# Designing a minibinder against cytochrome c4

The target was cytochrome c4 from Cellvibrionales, possibly one domain of it.

Target sequence: MKTLTLSTLAAIGALLASSFSFADNHKLDQLLTSCAACHGGAGVSANPLWPNLAGQNDRYLADQLRAYRSGERINALMSGQAKNLSDGEIDALAAHYSQLPPAAAAGGELNEAGAHVRGRCISCHGIEGKPVNAEWPILAGQNAAYLKQQLMAFKSGERQGSLMNVVAAELTDSQIANVAEYFSQQQP

Starting binder sequence: QLESIIDFIASNPKYAKKMLMMKLKQYAKDNPDSKEDMEDALDLFDEIDDEEFVSFAKEILKNQ

The predicted pose of the binder on its target:
Amino acid sequence: MKTLTLSTLAAIGALLASSFSFADNHKLDQLLTSCAACHGGAGVSANPLWPNLAGQNDRYLADQLRAYRSGERINALMSGQAKNLSDGEIDALAAHYSQLPPAAAAGGELNEAGAHVRGRCISCHGIEGKPVNAEWPILAGQNAAYLKQQLMAFKSGERQGSLMNVVAAELTDSQIANVAEYFSQQQP
Amino acid sequence: QLESIIDFIASNPKYAKKMLMMKLKQYAKDNPDSKEDMEDALDLFDEIDDEEFVSFAKEILKNQ
Repeated sequence: MKTLTLSTLAAIGALLASSFSFADNHKLDQLLTSCAACHGGAGVSANPLWPNLAGQNDRYLADQLRAYRSGERINALMSGQAKNLSDGEIDALAAHYSQLPPAAAAGGELNEAGAHVRGRCISCHGIEGKPVNAEWPILAGQNAAYLKQQLMAFKSGERQGSLMNVVAAELTDSQIANVAEYFSQQQP
Repeated sequence: QLESIIDFIASNPKYAKKMLMMKLKQYAKDNPDSKEDMEDALDLFDEIDDEEFVSFAKEILKNQ
């Protein structure tokens, strides 16, 4: 066990005190109740067009909420939900959902056609769709319909993501559908 | 004020730990000279359970 320096302990104390000045038990509970109406109480969405949030990378979640709030990312439902979130509330939601147990992998026979497409994806998202860079989303176990919809949105330019726009533009619609199913079948 | 922060952490240990770790990563990015020290802290928090984390957080906050 490593001994922490006095300056490190002071920094931790300051971060603890300042991090929880934005969140109290009542505010967090109210936010979570609102989010759960669509994304489920455990962060697993029953609607396959809405993403599972459970176990997702915390930086990715926070960045997407900020993108919805700023208008950089647009969705009729989520843009409205994110519009009035403070930075502290965004961080609280990201911390909450990222530590939840992830959704189960989709069942069924492995999509072999999708597996053949994965080479375009794994340098960033990892072999199993679990990137080490927390800025990038975990794809493993995500709803296939949501993944397909997002890849199509990147391809059309409706969703901006720079590298993902280039990647998606190189895929046919059939390849998008197949790789979306493939990653939904990976264990998160 | 301090009591309410401590109560929140004790009631939400997994969330509080995750939030602190996110903030430590950002602190290390903003303060490169502290990077090794912050990585040591992150390693510690990966090793301890929720009860140990709450006890650690209470001690630090009370000694501020």

Every structure and binding outcome here was predicted by computation, and none was measured.

## Binder helices 1 and 2

Round 1 tested F8Y in binder helix 1, where the phenylalanine lay against target F20, N25 and L28. The variant was predicted to bind far better and became the baseline. Y8 kept target F20 and N25 but left L28, and binder K14 gained contact with target Q99. A ring with a hydroxyl may suit this partly polar site.

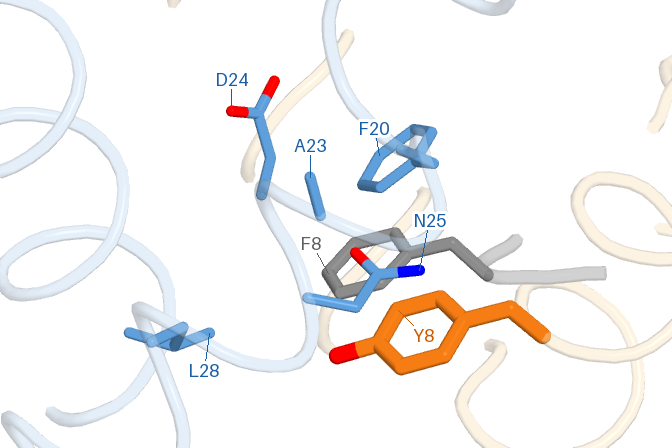
F8Y beside target F20, N25 and L28, with the old side chain gray, the new one orange and target residues blue. Each close-up shows one of several predicted models, with close polar atoms joined by dashes; the text counts only contacts that most of the models share.

Round 2 made Y15F in binder helix 2, where the tyrosine touched target F20, L28, A92, A95, H96 and Q99. Predicted binding was far worse. F15 kept all but Q99, and binder K14 also lost that partner, among other shifts. The hydroxyl probably helped seat the ring against the polar rim of this patch.

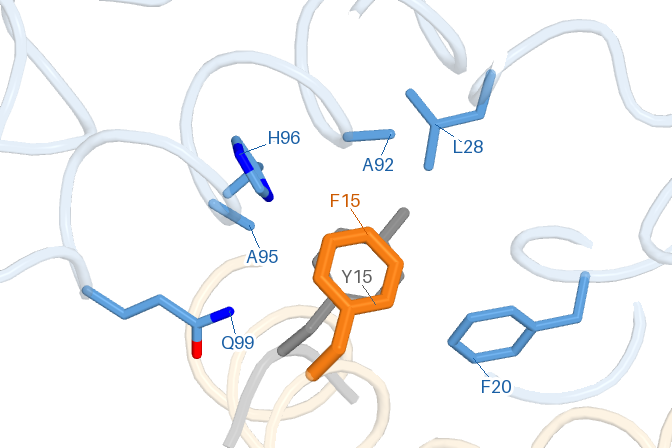
Y15F among target F20, L28, A92, A95, H96 and Q99.

In round 3, L20A shortened a helix 2 leucine that rested on target I12, L15 and L16. This design was predicted to bind far worse. Alanine only grazed target L16, and binder I60 lost target I12. A methyl group was probably too small to cover this hydrophobic face.

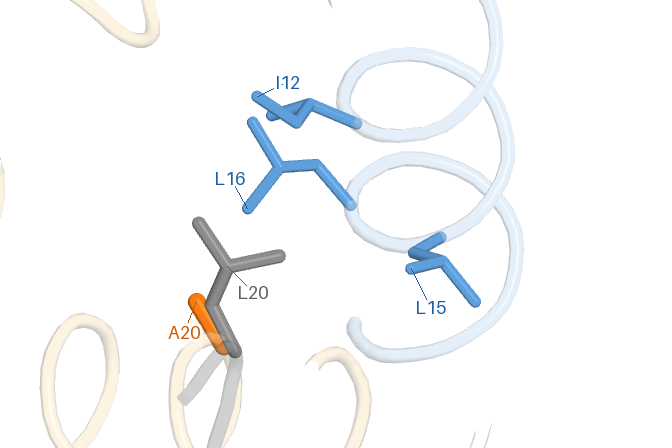
L20A facing target I12, L15 and L16.

## Charged and aliphatic positions on helices 2 to 4

Round 4 combined K18R and K23V in helix 2. Binder K18 had touched target A95 and formed a salt bridge with D58, while binder K23 had touched target L15 and bridged to D91. The pair was predicted to bind far worse, with no reliable placement on the target. Valine could not form a salt bridge, but either mutation might have been responsible.

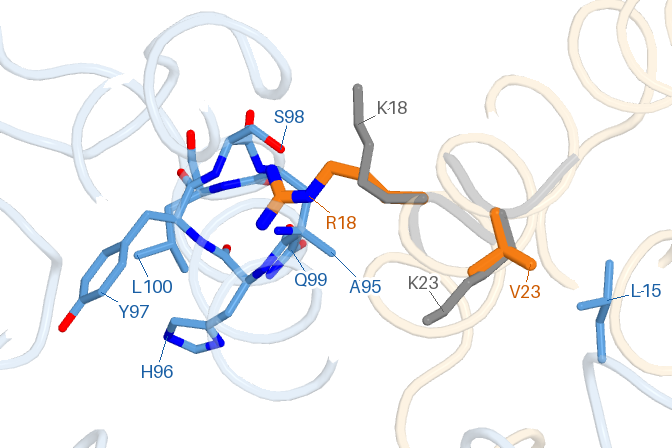
K18R and K23V laid onto the earlier design's pose, near target L15, A95 and Q99.

Round 5 paired A57R with L61V in helix 4. Binder A57 had brushed target L16, and binder L61 had lain against target L16 and A17. The prediction was for far worse binding, and the docking became uncertain. Arginine may have crowded a nonpolar site, or the shorter valine may have fallen short of it.

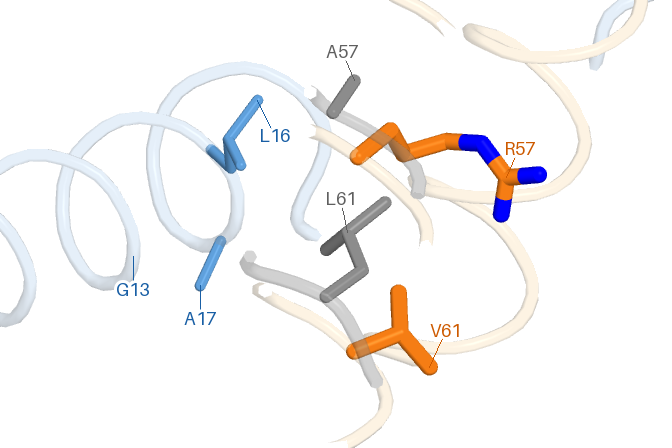
L61V and A57R near target G13, L16 and A17.

Round 6 tried K23L, at the lysine contacting target L15 and D91, with D37E, at a helix 3 aspartate that skimmed target T5 and T8. The variant was predicted to bind far worse and had no dependable binding mode. As in round 4, the charge at binder position 23 was gone, but its role was not isolated.

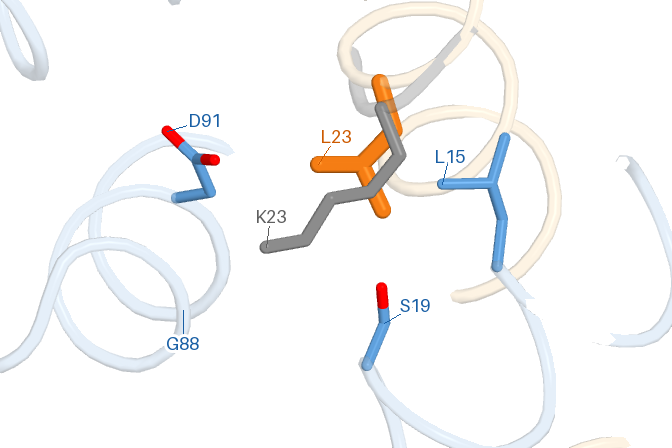
K23L near target L15, S19 and D91.

Round 7 made D37A at that same aspartate and I60E in helix 4, where the isoleucine touched target L9 and I12. The design was predicted to bind better, and both mutations entered the baseline. Binder A37 grazed target T8, and binder E60 kept only target L9. Binder K23 lost its bridge to target D91, so that bond was evidently dispensable. These contacts did not explain the gain.

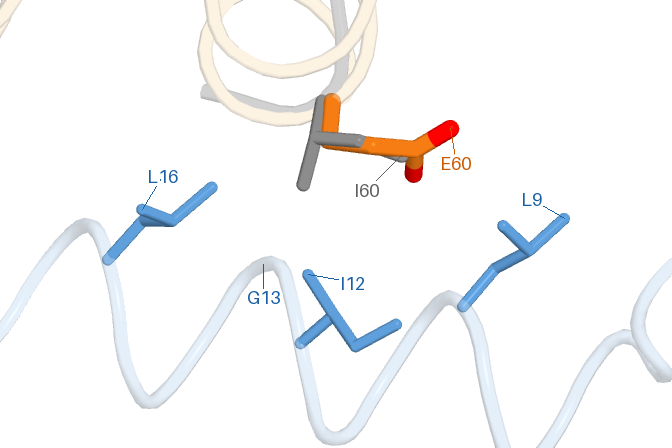
I60E beside target L9, I12, G13 and L16.

## Around the target's N-terminal helix

In round 8, L24F replaced a helix 2 leucine lying on target L15, and A37R replaced the alanine near target T8. Binding was predicted to be far worse, and no trustworthy complex emerged. Both mutations added bulk, and either might have obstructed the target helix.

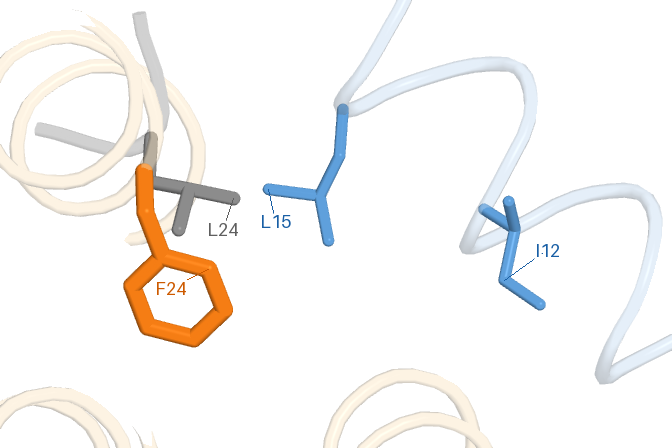
L24F next to target I12 and L15.

Round 9 joined L2M in helix 1 with K14S in helix 2, whose original residues touched target A17 and Q99, respectively. Together they were predicted to bind far worse. Binder M2 kept target A17, but binder S14 scarcely reached target Q99. The lost reach was a plausible cause, and the return of the bridge from binder K23 to target D91 did not compensate.

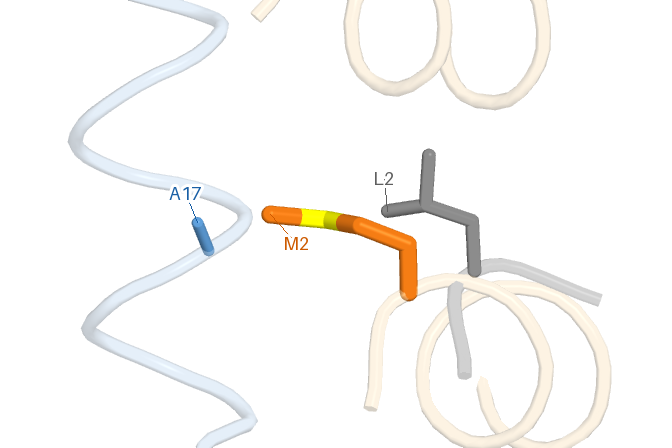
L2M beside target A17.

Round 10 combined K23R with F45Y. Binder K23 had rested on target L15, and binder F45, in helix 3, on target I12. The result was far worse predicted binding, without a reliable docked arrangement. Arginine kept the charge but changed the shape, while tyrosine brought a hydroxyl to a nonpolar site. Either could have disturbed the fit.

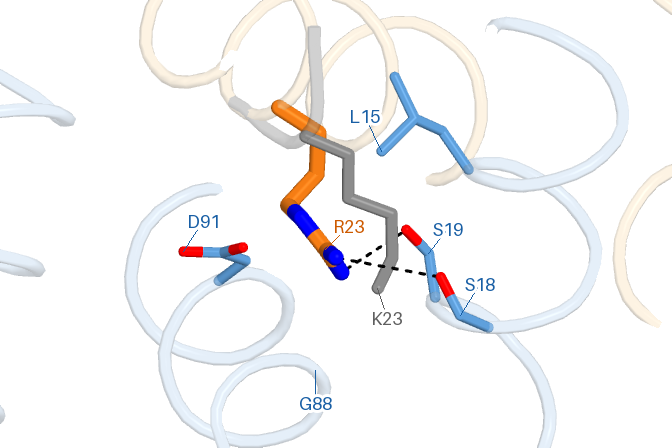
K23R near target L15, S19 and D91.

Round 11 tested A16V, at a helix 2 alanine against target F20, together with F45A, at the ring on target I12. This variant was predicted to bind far worse, and its position on the target was uncertain. Valine may have crowded target F20, or removing the ring may have left a cavity.

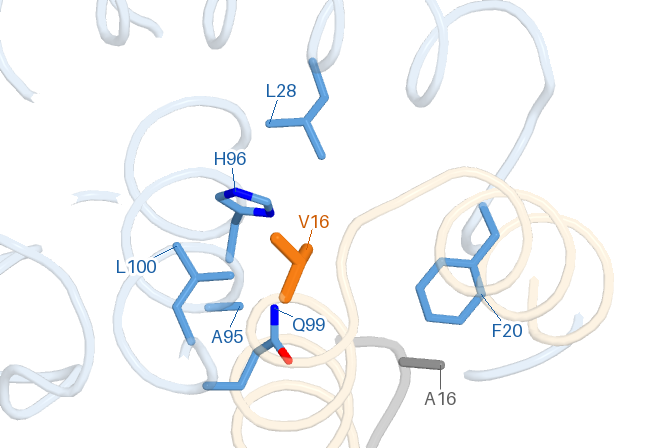
A16V laid onto the earlier design's pose, near target F20, L28 and H96.

Round 12 made Y27H in helix 2, where the tyrosine covered target A11. It was predicted to bind worse. Histidine held no consistent target contact, although binder D40 gained one with target K2. The smaller, more polar ring probably covered the alanine poorly.

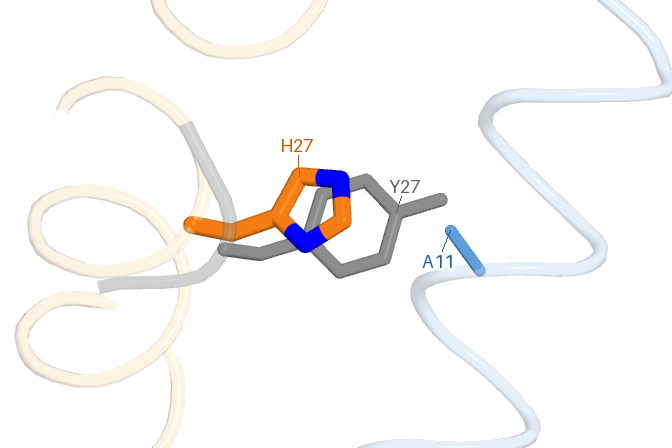
Y27H near target A11.

## The D58 patch and the hydrophobic N-terminal segment

In round 13, M22N changed a helix 2 methionine that spanned target D58, D91 and A95. The mutant was predicted to bind far worse and could not be placed with confidence. Asparagine likely lacked the reach and nonpolar surface that had let methionine fit between these residues.

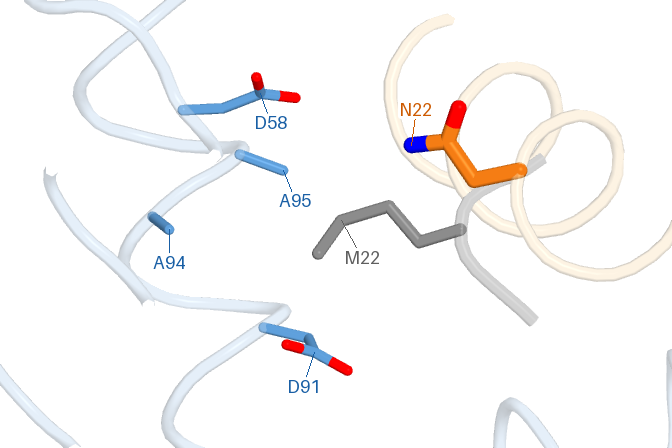
M22N among target D58, D91, A94 and A95.

Round 14 tested I48L in a binder loop, where the isoleucine only brushed target M1. Predicted binding was far worse, with no dependable complex. So faint a contact did not explain the loss, though the altered branching may have disturbed the binder's own packing.

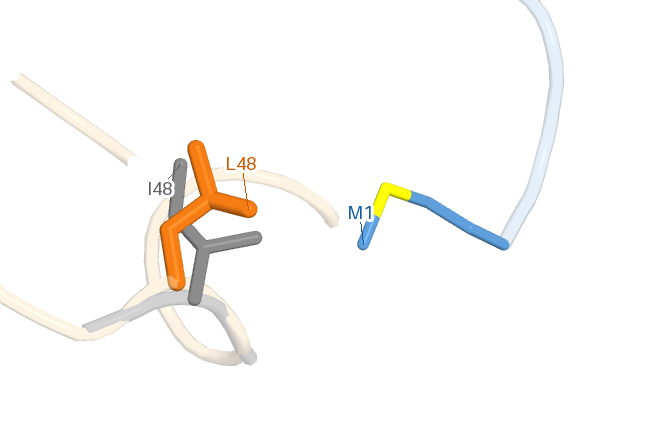
I48L laid onto the earlier design's pose, near target M1.

Round 15 paired M38F, at a helix 3 methionine on target T8, with E60D, at the glutamate on target L9. The design was predicted to bind about as well as the baseline, which was retained. Binder F38 only skimmed target A11, while binder D60 kept target L9 and hydrogen-bonded to the backbone of G13. A loss and a gain may have cancelled, or both may have mattered little.

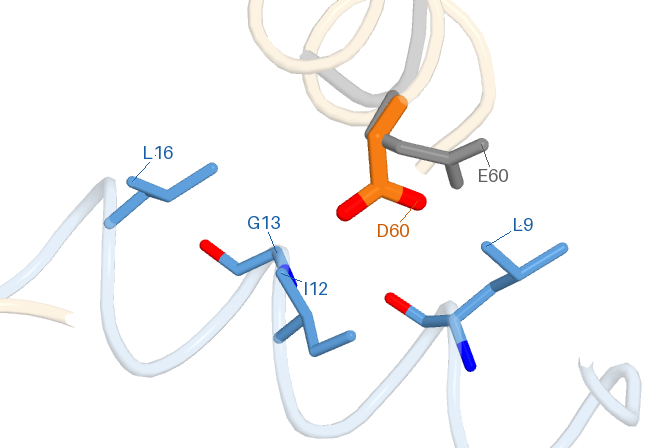
E60D beside target L9, I12, G13 and L16.

Round 16 made K25R in helix 2, where the lysine just reached target D58, and A37D, a reversion of the alanine near target T8. The variant was predicted to bind better, and both mutations passed into the baseline. Binder R25 formed a salt bridge with target D58, replacing that of binder K18, despite the like charge of target R59 nearby. Binder D37 lightly touched target T5, S7 and T8. Arginine's longer reach may have helped, but the mutations were not separated.

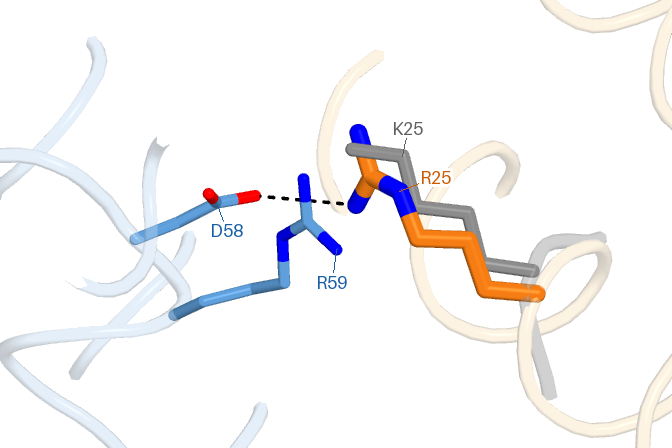
K25R beside target D58 and R59.

Round 17 combined F45Q, at the ring on target I12, with F56Y, at a helix 4 ring on target L4, L9 and I12. The pair was predicted to bind far worse. Binder Q45 made no lasting contact, and binder Y56 and A41 both lost target L4. Added polarity probably suited this hydrophobic cluster poorly. Every design that replaced F45 had fared badly, though each carried a second mutation.

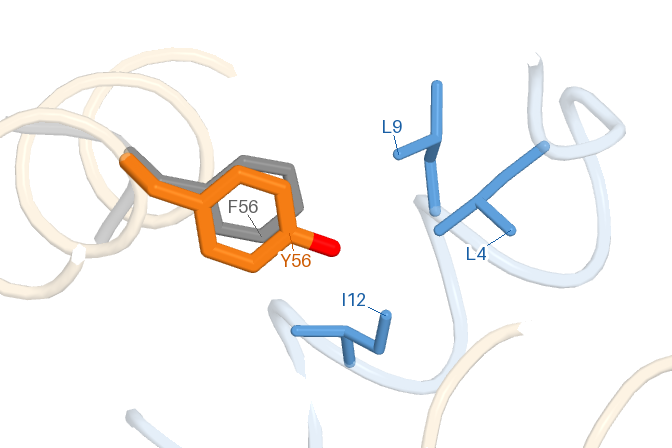
F56Y against target L4, L9 and I12.

Round 18 made Y15Q, at the binder tyrosine spanning target F20, L28, A92, A95, H96 and Q99. It was predicted to bind far worse. Glutamine hydrogen-bonded to target Q99 and the backbone of A92 and H96, but lost F20 and L28. Taken with Y15F, this suggested that the site needed both an aromatic ring and a polar tip.

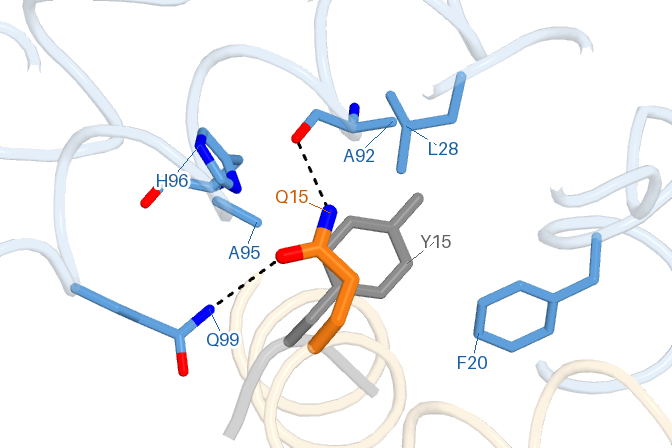
Y15Q among target F20, L28, A92, A95, H96 and Q99.

## What the target wants from a binder

The best design came from round 16 and differed from the start by F8Y, K25R and I60E. It was predicted to bind far better than the starting binder, with a confidently modelled interface.

Final binder sequence: QLESIIDYIASNPKYAKKMLMMKLRQYAKDNPDSKEDMEDALDLFDEIDDEEFVSFAKEELKNQ

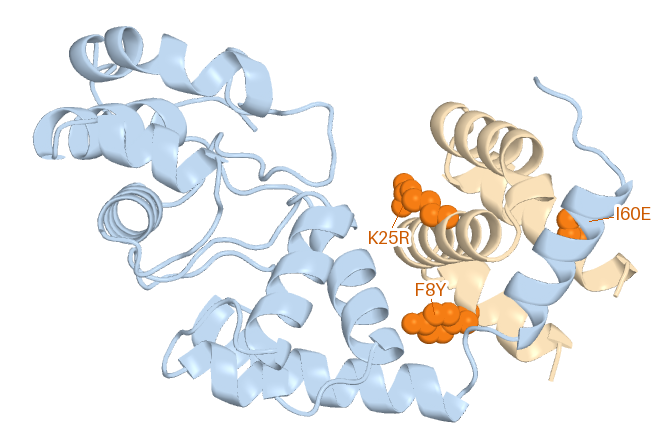
The final complex, with the target pale blue, the binder pale orange and side chains that differ from the start as orange spheres.

The predictions favored tyrosines at binder positions 8 and 15, where target F20 bordered polar residues. They also favored large side chains with nonpolar surface: binder L20 on target I12, L15 and L16, binder M22 on target D91, A94 and A95, and binder Y27 on target A11. Binder I48 was best left alone despite its faint contact.

Evidence from paired mutations was less certain. It supported keeping binder F45 and F56 against the target's hydrophobic N-terminal segment, lysines at binder positions 14 and 23, an arginine at 25 facing target D58, and an acidic residue at 60.

The predictions disfavored shrinking the main packing residues, making the hydrophobic cluster more polar, and trading ring contacts for hydrogen bonds. Even conservative substitutions often fared badly, and a regained salt bridge did not make up for an otherwise poorer modelled fit.